# Antibody substitutions against an actinomycete sensor histidine kinase

A glutamate on one strand of the target stood out in the starting model, where arginines from both antibody chains converged on it. The target was a sensor histidine kinase from Actinomycetes, possibly a single domain of it, and the binder was an antibody Fv. All structures were computed, and every effect on binding came from comparing predicted interfaces, with nothing measured.

Target sequence: LRARTVATVERAARTLGFQPSVRMGGLIDTDVPAGTGEQVIAALGEALSNVARHARATAVDISLVAGGGEVNLTVSDNGVGMPGHPGSRSGLDNLARRAEKLGGEMCVGESAQGGTRLTWRVPLRLS

Starting design: VH: QVQLVQSGAEVKKPGSSVKVSCKASGGTFSLFEYSWVRQAPGQGLEWMGGILLIYGHENYAQKFQGRVTITADESTSTAYMELSSLRSEDTAVYYCARQNIRVSAKSGFSAIGMVIWGQGTTVTVSS VL: QSALTQPASVSASPGQSITISCTGTSSNIGNYRSVSWYQQHPGKAPKLLIFDVNKRASGVSHRFSGSKSGNTASLTISGLQAEDEADYYCSSEAPGGTWVFGTGTKVTVL

Structure prediction before any mutation:
Amino acid sequence: LRARTVATVERAARTLGFQPSVRMGGLIDTDVPAGTGEQVIAALGEALSNVARHARATAVDISLVAGGGEVNLTVSDNGVGMPGHPGSRSGLDNLARRAEKLGGEMCVGESAQGGTRLTWRVPLRLS
Amino acid sequence: QVQLVQSGAEVKKPGSSVKVSCKASGGTFSLFEYSWVRQAPGQGLEWMGGILLIYGHENYAQKFQGRVTITADESTSTAYMELSSLRSEDTAVYYCARQNIRVSAKSGFSAIGMVIWGQGTTVTVSS
Amino acid sequence: QSALTQPASVSASPGQSITISCTGTSSNIGNYRSVSWYQQHPGKAPKLLIFDVNKRASGVSHRFSGSKSGNTASLTISGLQAEDEADYYCSSEAPGGTWVFGTGTKVTVL
């Protein structure tokens, strides 16, 4: 999972035009079931695609942490959005649906960088 | 940093209208709910309504239904609140506030709490 | 329509703990997850302290904690400090995507 996360971020960097910061914590290669790991990678790709299309960001911080019985993926940007371009409802719905199938949830909130923070959390019990 | 900057103080006569603006300086504007809350002198907080563009959602407290109109202009990242048929009891500080959201693929969204607040706009209604 | 009921005032000495109650109904606090607490100093905008009953907002001291039981939410401030002297408001989601605030509580540090 760790290696696939790095690869996903590197592909997204070409579209973003800058390298995202990545932090990983906990035993993500050991404690995260393979099926859940596939969903993490899909959610990460979807979240980074939303940043690339809608945020006008110059920085993105990614956190992937396994602990406390859950996997927590956070994608935070410093963007201000695109004038006259509404965000993608279908992209948010896809992220939420992916989390809900695993018994998790998806939230949109503030970023410490002054932009948008996507938080995607699912439990680890499906292994 | 995300800021909500409101328009300046207003003095109005009874029976007129006021329109207060709230410009957001961070995040993807359409992804957040922008709420309006007022506070009469020496009184508590009172929720008036809110708007969330990505879901085409606007909602009003029953007390203000028919007198308040909440709009938003995504191209300028600005929310507006217009209150008509003003009376002396409408004298208050009017705040805009940005809410984080929880996204559900089945039920749409729910607001989580008012994280970012504008500086407030004093509206005085005097005869 | 109906504000959530809070005590008008609470006072205590520095270092003590206080609890502020916020009583609503099954139409708000009793059945909704989105229950929040706000701090407001004189002449300032409110500041979010607690959301979803018991989760602290970013940068908020661990001295603030929240809970609920039935139709009543509670905010606890431990280790009371002079800067905690302020007005405190609870808020809850209500039907139709609406929100209701509490009546407010003035906290005085003696």
């Amino acid at each position: 999972l760790r290696a696939r996360t790095v690869a996903t971020v590197e592909r997204a960097a070409r579209t973003l035009g800058f390298q995202p910061s990545v932090r990983m914590g906990g035993l993500i290669d050991t404690d995260v079931p393979a099926g859940t790991g596939e969903q993490v990678i899909a959610a990460l790709g979807e979240a980074l695609s939303n940043v690339a299309r809608h945020a006008r960001a110059t920085a993105v911080d990614i956190s992937l942490v396994a602990g406390g019985g859950e996997v927590n993926l956070t994608v935070s940007d410093n963007g201000v959005g695109m004038p006259g371009h509404p965000g993608s409802r279908s992209g948010l719905d896809n992220l939420a649906r992916r989390a809900e199938k695993l018994g998790g949830e998806m939230c949109v909130g503030e970023s410490a960088q002054g932009g948008t923070r996507l938080t995607w959390r699912v439990p680890l019990r499906l292994s | 940093q995300v800021q909500l900057v409101q328009s300046g103080a207003e003095v109005k006569k009874p029976g007129s209208s006021v329109k207060v603006s709230c410009k957001a300086s961070g995040g993807t504007f359409s992804l957040f709910e922008y709420s309006w809350v007022r506070q009469a002198p020496g009184q508590g907080l009172e929720w008036m309504g809110g708007i969330l563009l990505i879901y085409g959602h606007e909602n009003y407290a029953q007390k203000f239904q028919g007198r308040v109109t909440i709009t938003a202009d995504e191209s300028t990242s600005t929310a507006y609140m217009e209150l008509s048929s003003l009376r002396s009891e409408d004298t208050a500080v009017y705040y805009c506030a940005r809410q984080n959201i929880r996204v559900s693929a089945k039920s749409g969204f729910s607001a989580i709490g008012m994280v970012i607040w504008g500086q407030g706009t004093t509206v005085t209604v005097s005869s | 329509q109906s504000a959530l009921t809070q005590p008008a005032s609470v006072s205590a000495s520095p270092g003590q703990s206080i609890t502020i109650s916020c009583t609503g109904t099954s139409s708000n606090i009793g059945n909704y997850r989105s229950v929040s607490w706000y701090q407001q100093h004189p002449g300032k905008a409110p500041k979010l302290l607690i959301f979803d009953v018991n989760k602290r907002a970013s940068g908020v001291s661990h001295r603030f904690s929240g809970s609920k039981s039935g139709n009543t939410a509670s905010l606890t401030i431990s280790g009371l400090q002079a800067e905690d002297e302020a007005d405190y408001y609870c808020s809850s989601e209500a039907p139709g995507g609406t929100w209701v605030f509490g009546t407010g509580t003035k906290v005085t540090v003696l």

Numbering ran sequentially along each chain, with no antibody scheme. Binder residues are marked VH or VL, and unmarked residues belong to the target. The starting design served as the first running best.

## 1. VH L31Y and VH L53Y

VH L31, in CDR-H1, rested against target L92 and V108, while VH L53, in CDR-H2, had no lasting target contact. Both became tyrosine. What followed for predicted binding was enhancement, and the variant became the running best.

VH Y31 kept the leucine's contacts, reached G87 and hydrogen-bonded to N50. Elsewhere, VH N100 gained a hydrogen bond to E110. A ring with a polar tip plausibly suited this hydrophobic patch with an asparagine at its rim. VH Y53 still made no lasting contact, but the paired substitutions could not be credited separately.

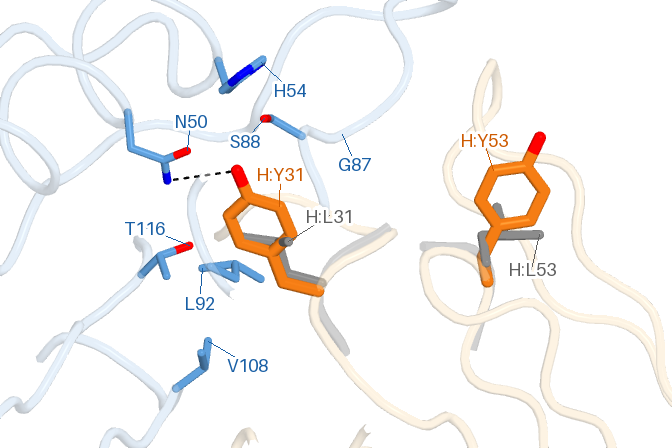
VH L31Y and VH L53Y with target N50, L92 and V108, showing old side chains in gray, new ones in orange and target residues in blue. Each close-up shows one of several predicted models, with close polar atoms joined by dashes; a bond that most other predictions lack is treated as absent in the text.

## 2. VH N100T and VH I101V

In CDR-H3, VH N100 lay against G109 and hydrogen-bonded to the side chain and backbone of E110. VH I101 touched V108 and paired with it backbone to backbone. Computationally, the binder carrying VH N100T and VH I101V bound very unfavorably compared with the running best.

The variant could not be placed reliably on the target. Threonine may have lacked the reach for E110, and valine may have covered V108 less well, but neither was tested alone.

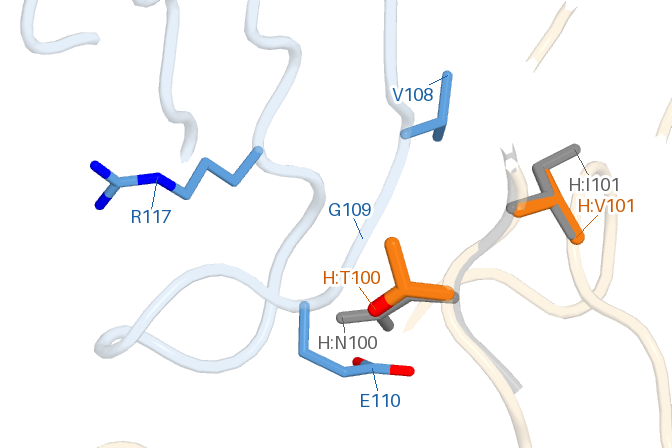
VH N100T and VH I101V with target V108, G109 and E110.

## 3. VH F32H and VL I29V

VH F32, in CDR-H1, lay over V108 and G109, whereas VL I29, in CDR-L1, had no persistent target contact. With the running best as the baseline, VH F32H with VL I29V sharply lowered predicted affinity.

No dependable binding arrangement emerged. The smaller, more polar histidine was probably a poorer cover for this nonpolar stretch of strand, although an indirect effect of VL I29V could not be excluded.

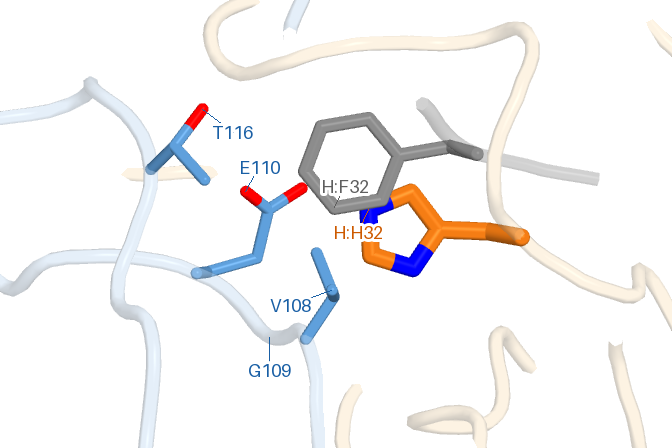
VH F32H with target V108, G109 and T116.

## 4. VH R102Q

VH R102, in CDR-H3, formed a salt bridge with E105 and lay along C107. Modelled binding after VH R102Q was greatly reduced.

The position of the antibody became uncertain. Glutamine can hydrogen-bond but is shorter and uncharged, so the result suggested that pairing a positive charge with E105 helped anchor the loop.

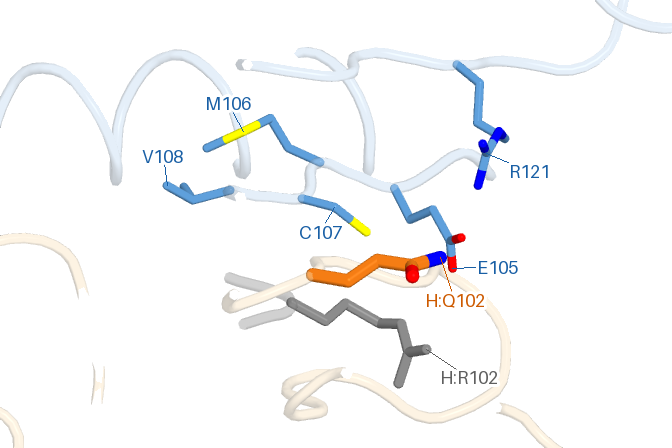
VH R102Q laid onto the earlier design's pose, with target E105 and C107.

## 5. VH I116E

VH I116, at the end of CDR-H3, only grazed E110. Adding VH I116E to the binder was expected to make binding much weaker.

The model settled on no credible complex, which so slight a contact did not explain. The new carboxylate may have repelled E110, or losing the isoleucine may have unsettled the base of the loop.

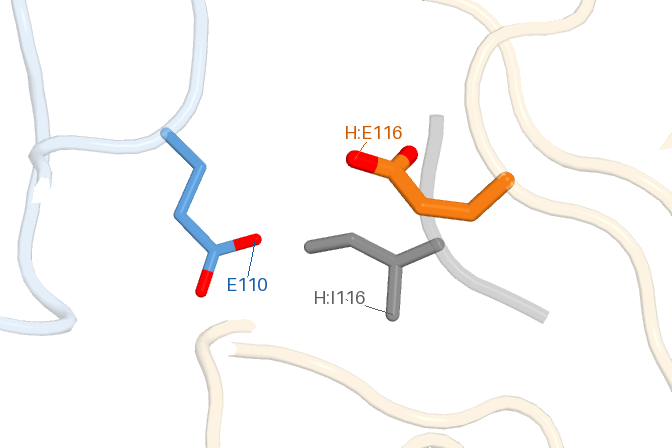
VH I116E with target E110.

## 6. VL R33Y

VL R33, in CDR-L1, also formed a salt bridge with E105, though it sat near the like-charged R121. The binder was changed by VL R33Y, and what followed for predicted binding was severe impairment.

No trustworthy placement was found. Any relief from repulsion by R121 was apparently outweighed by losing the salt bridge. Together with trial 4, this suggested that neither arginine could cover for the other.

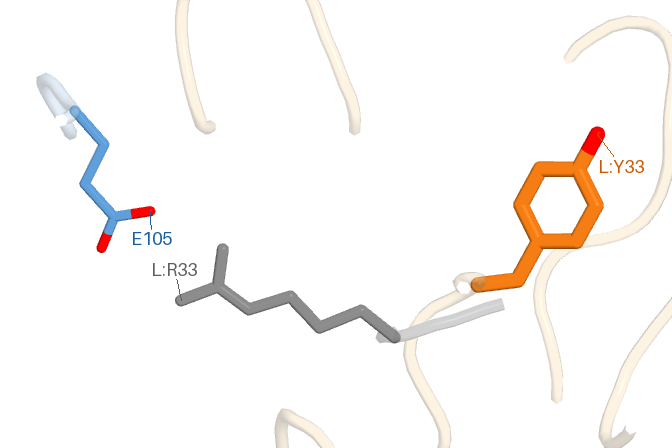
VL R33Y with target E105.

## 7. VH Y31P and VH S104V

VH Y31 hydrogen-bonded to N50 and contacted G87, L92 and V108. VH S104, in CDR-H3, hydrogen-bonded to E100. Computationally, the binder carrying VH Y31P and VH S104V bound far less favorably than the running best.

VH P31 touched only M82 and V108, and VH V104 merely brushed D93 and E100. Both original hydrogen bonds vanished with the hydroxyls. CDR-H1 also lost its bonds from VH G27 to G79 and G114 and from VH T28 to T116, while VH T28 paired with G114 instead. Proline may have shifted the loop, but the cost could not be divided between the substitutions.

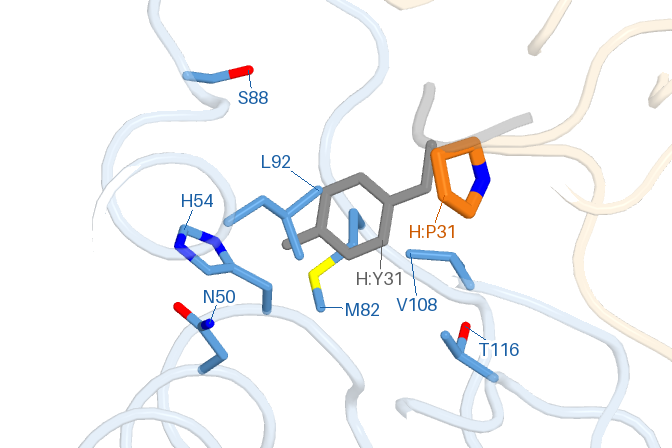
VH Y31P with target N50, M82, L92 and V108.

## 8. VH G27I

VH G27, in CDR-H1, made backbone-to-backbone hydrogen bonds with G79 and G114. Against the running best, VH G27I lowered computed affinity by a wide margin.

The isoleucine touched V80, but the backbone bonds disappeared, as did the VH T28 bond to T116 and the VH V2 contact with G114. Glycine probably allowed a close approach to these glycine-rich target loops that a branched side chain obstructed.

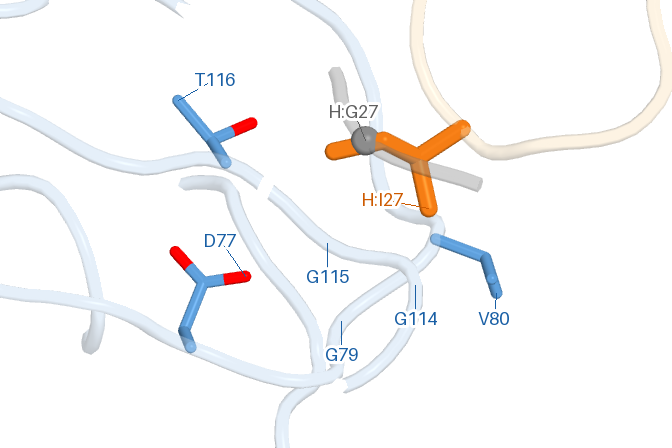
VH G27I with target G79, V80, G114 and T116.

## 9. VH Y31T and VH R102Y

VH Y31 spanned N50, G87, L92 and V108, and VH R102 engaged E105 and C107. Predicted binding after VH Y31T with VH R102Y was strongly reduced.

The variant had no well-defined position on the target. Threonine was probably too short to replace the ring, and tyrosine could not supply the arginine's charge. Removing that arginine had been very costly by itself in trial 4, so this pair said little about threonine.

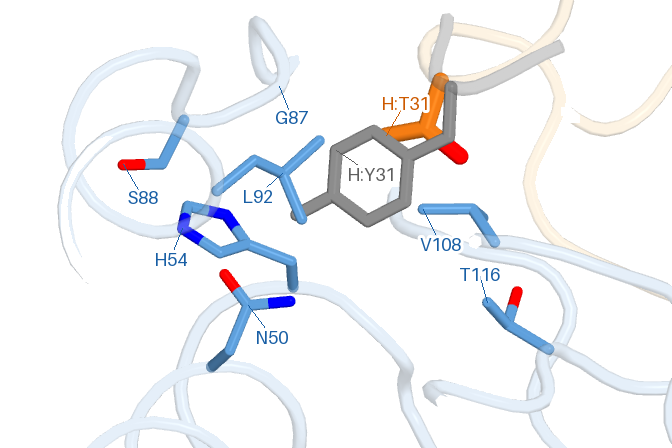
VH Y31T laid onto the earlier design's pose, with target N50, G87, L92 and V108.

## 10. VH I54V

VH I54, in CDR-H2, lay along G87, S88 and R89, where a target loop entered a helix. Adding VH I54V was predicted to make binding weaker.

Valine retained only R89, and the VH N100 hydrogen bond to E110 was also lost. Isoleucine's extra carbon seemed to provide the reach needed to cover the loop.

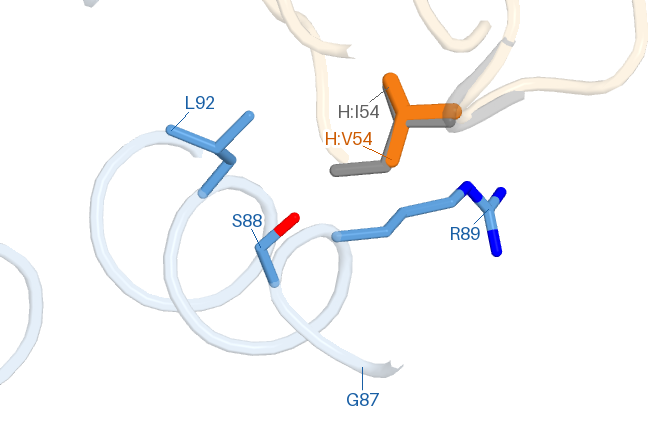
VH I54V with target G87, S88 and R89.

## 11. VH Y55F

VH Y55, in CDR-H2, leaned on R89 and hydrogen-bonded to D93. The binder was changed by VH Y55F, and the predicted consequence was a large impairment.

The complex could no longer be modelled with certainty. Since only the hydroxyl had been removed, its bond to the D93 carboxylate was the likely missing piece.

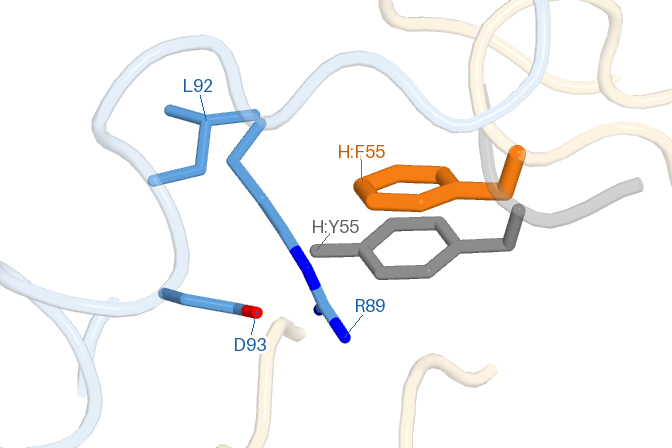
VH Y55F with target R89 and D93.

## 12. VH A105V

VH A105, in CDR-H3, touched R97 and hydrogen-bonded to E100 through its backbone. Computationally, the binder carrying VH A105V bound comparably to the running best, and the substitution was not kept.

Valine preserved both interactions and added contact with A96. The position apparently had room for a slightly larger group, with little to gain from it.

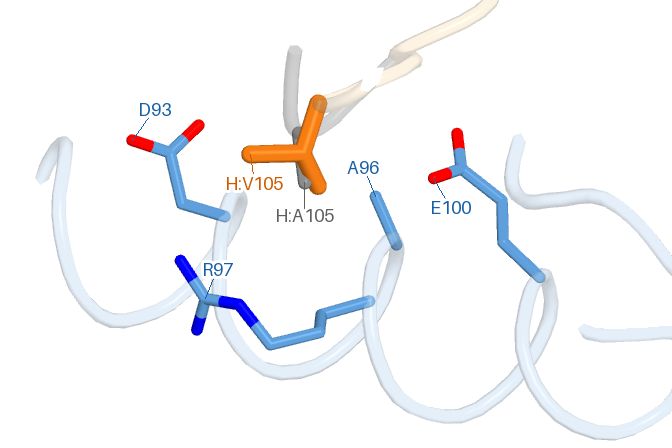
VH A105V with target A96, R97 and E100.

## 13. VH V103D

VH V103, in CDR-H3, nestled among L92, A96 and M106 and paired with the M106 backbone. With the running best as the baseline, VH V103D steeply lowered predicted affinity.

No convincing bound arrangement remained. Burying a carboxylate in this hydrophobic hollow between helix and strand would probably have been costly, and nearby D93 may have added repulsion.

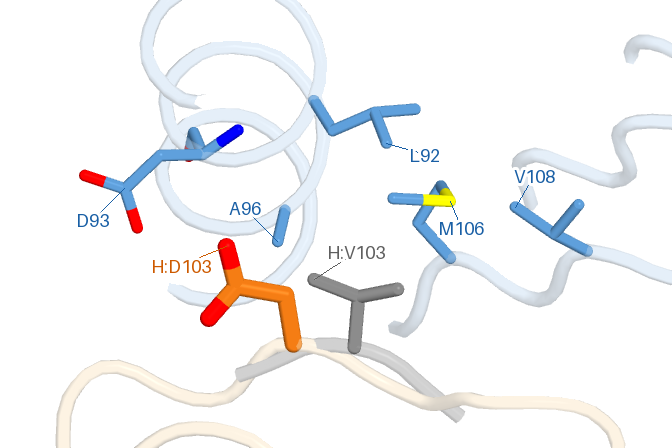
VH V103D with target L92, D93, A96 and M106.

## 14. VH T28I

VH T28, in CDR-H1, hydrogen-bonded to T116 through its backbone. Modelled binding after VH T28I was improved, and this variant became the running best.

Isoleucine kept that bond and reached H54 and A55. VH Y31 gained closer contact with N50 and a hydrogen bond to the S88 backbone, and VH F32 touched T116. The larger nonpolar side chain probably filled unused space and helped seat the whole loop.

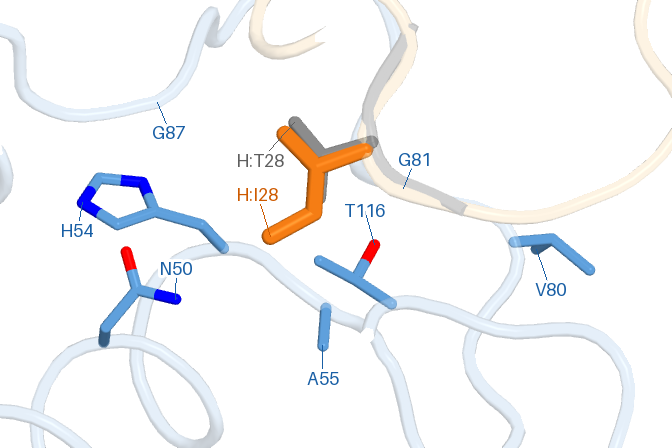
VH T28I with target H54, A55 and T116.

## 15. VH F32Y

VH F32 now covered V108, G109 and T116. Adding VH F32Y was expected to make binding weaker.

Tyrosine stayed against V108 and G109 and hydrogen-bonded to T116 and the G109 backbone, while VH I54 lost contact with S88. The contacts did not readily explain the decline. The new bonds may not have repaid the cost of stripping water from the hydroxyl, which would fit the histidine result in trial 3.

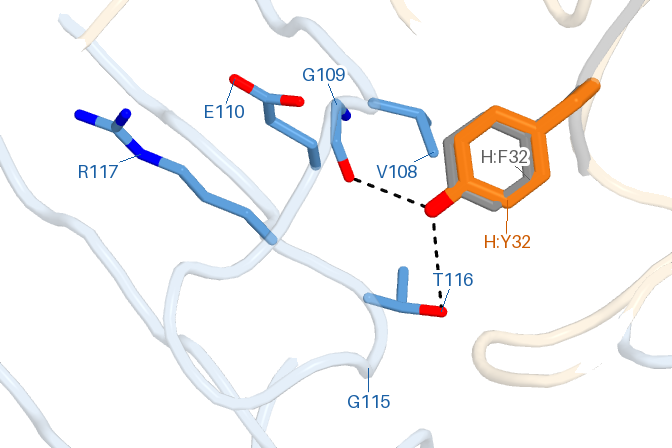
VH F32Y with target V108, G109 and T116.

## 16. VH Y31I

VH Y31 contacted N50, G87, L92 and V108, with hydrogen bonds to N50 and the S88 backbone. The binder was changed by VH Y31I, and what followed for predicted binding was marked impairment.

Isoleucine reached only V108. VH I28 lost A55 and its bond to T116, and VH F32 also left T116. This lone substitution suggested that tyrosine's length and hydroxyl supported the surrounding loop, in keeping with the leucine, proline and threonine variants.

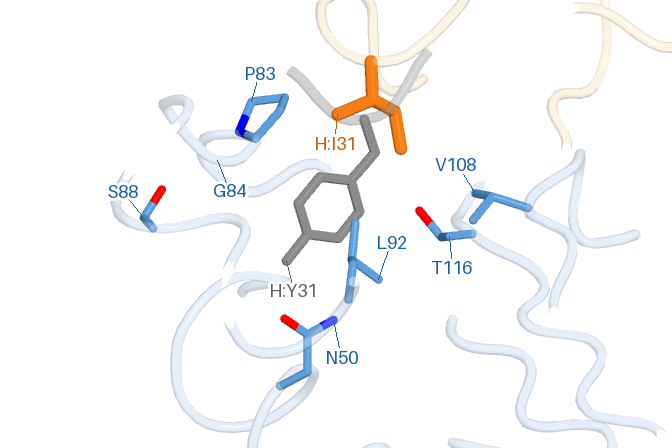
VH Y31I with target N50, S88, L92 and V108.

## The final design and what the target wanted

The best design overall came from trial 14 and carried VH T28I, VH L31Y and VH L53Y. It was predicted to bind far better than the start, with a confidently modelled interface. In that model VH Y53 touched P86, though its own contribution was never isolated.

Final design: VH: QVQLVQSGAEVKKPGSSVKVSCKASGGIFSYFEYSWVRQAPGQGLEWMGGILYIYGHENYAQKFQGRVTITADESTSTAYMELSSLRSEDTAVYYCARQNIRVSAKSGFSAIGMVIWGQGTTVTVSS VL: QSALTQPASVSASPGQSITISCTGTSSNIGNYRSVSWYQQHPGKAPKLLIFDVNKRASGVSHRFSGSKSGNTASLTISGLQAEDEADYYCSSEAPGGTWVFGTGTKVTVL

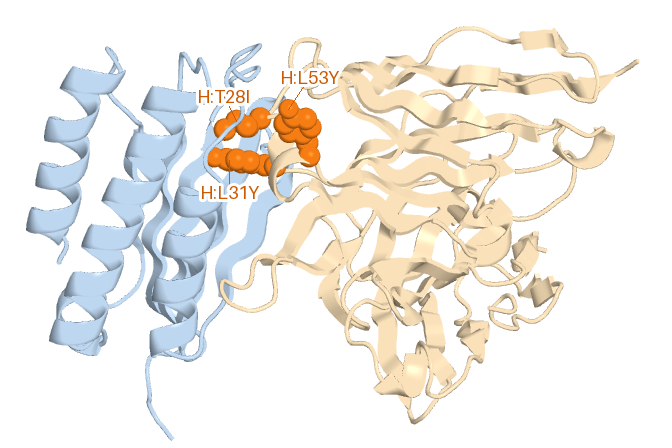
The whole final complex, with the target in pale blue, the binder in pale orange and side chains that differ from the start as orange spheres.

The predictions favored a closely fitted CDR-H1, with glycine at VH 27 for backbone pairing, isoleucine at VH 28 against H54 and A55, tyrosine at VH 31 linking N50 to L92 and V108, and phenylalanine at VH 32. In CDR-H2 they favored isoleucine at VH 54 along G87 to R89, and tyrosine at VH 55 with its hydroxyl toward D93.

They also favored arginines at both VH 102 and VL 33 facing E105, and a small hydrophobic residue at VH 103 between L92, A96 and M106. VH N100, VH I101 and VH S104 seemed worth retaining, though each was changed only in a pair. VH 105 accepted alanine or valine.

The changes to avoid, by these predictions, were bulk at VH 27, shorter side chains at VH 31 or VH 54, polar rings at VH 32, acids at VH 103 or VH 116, and loss of the groups that paired with D93 and E105.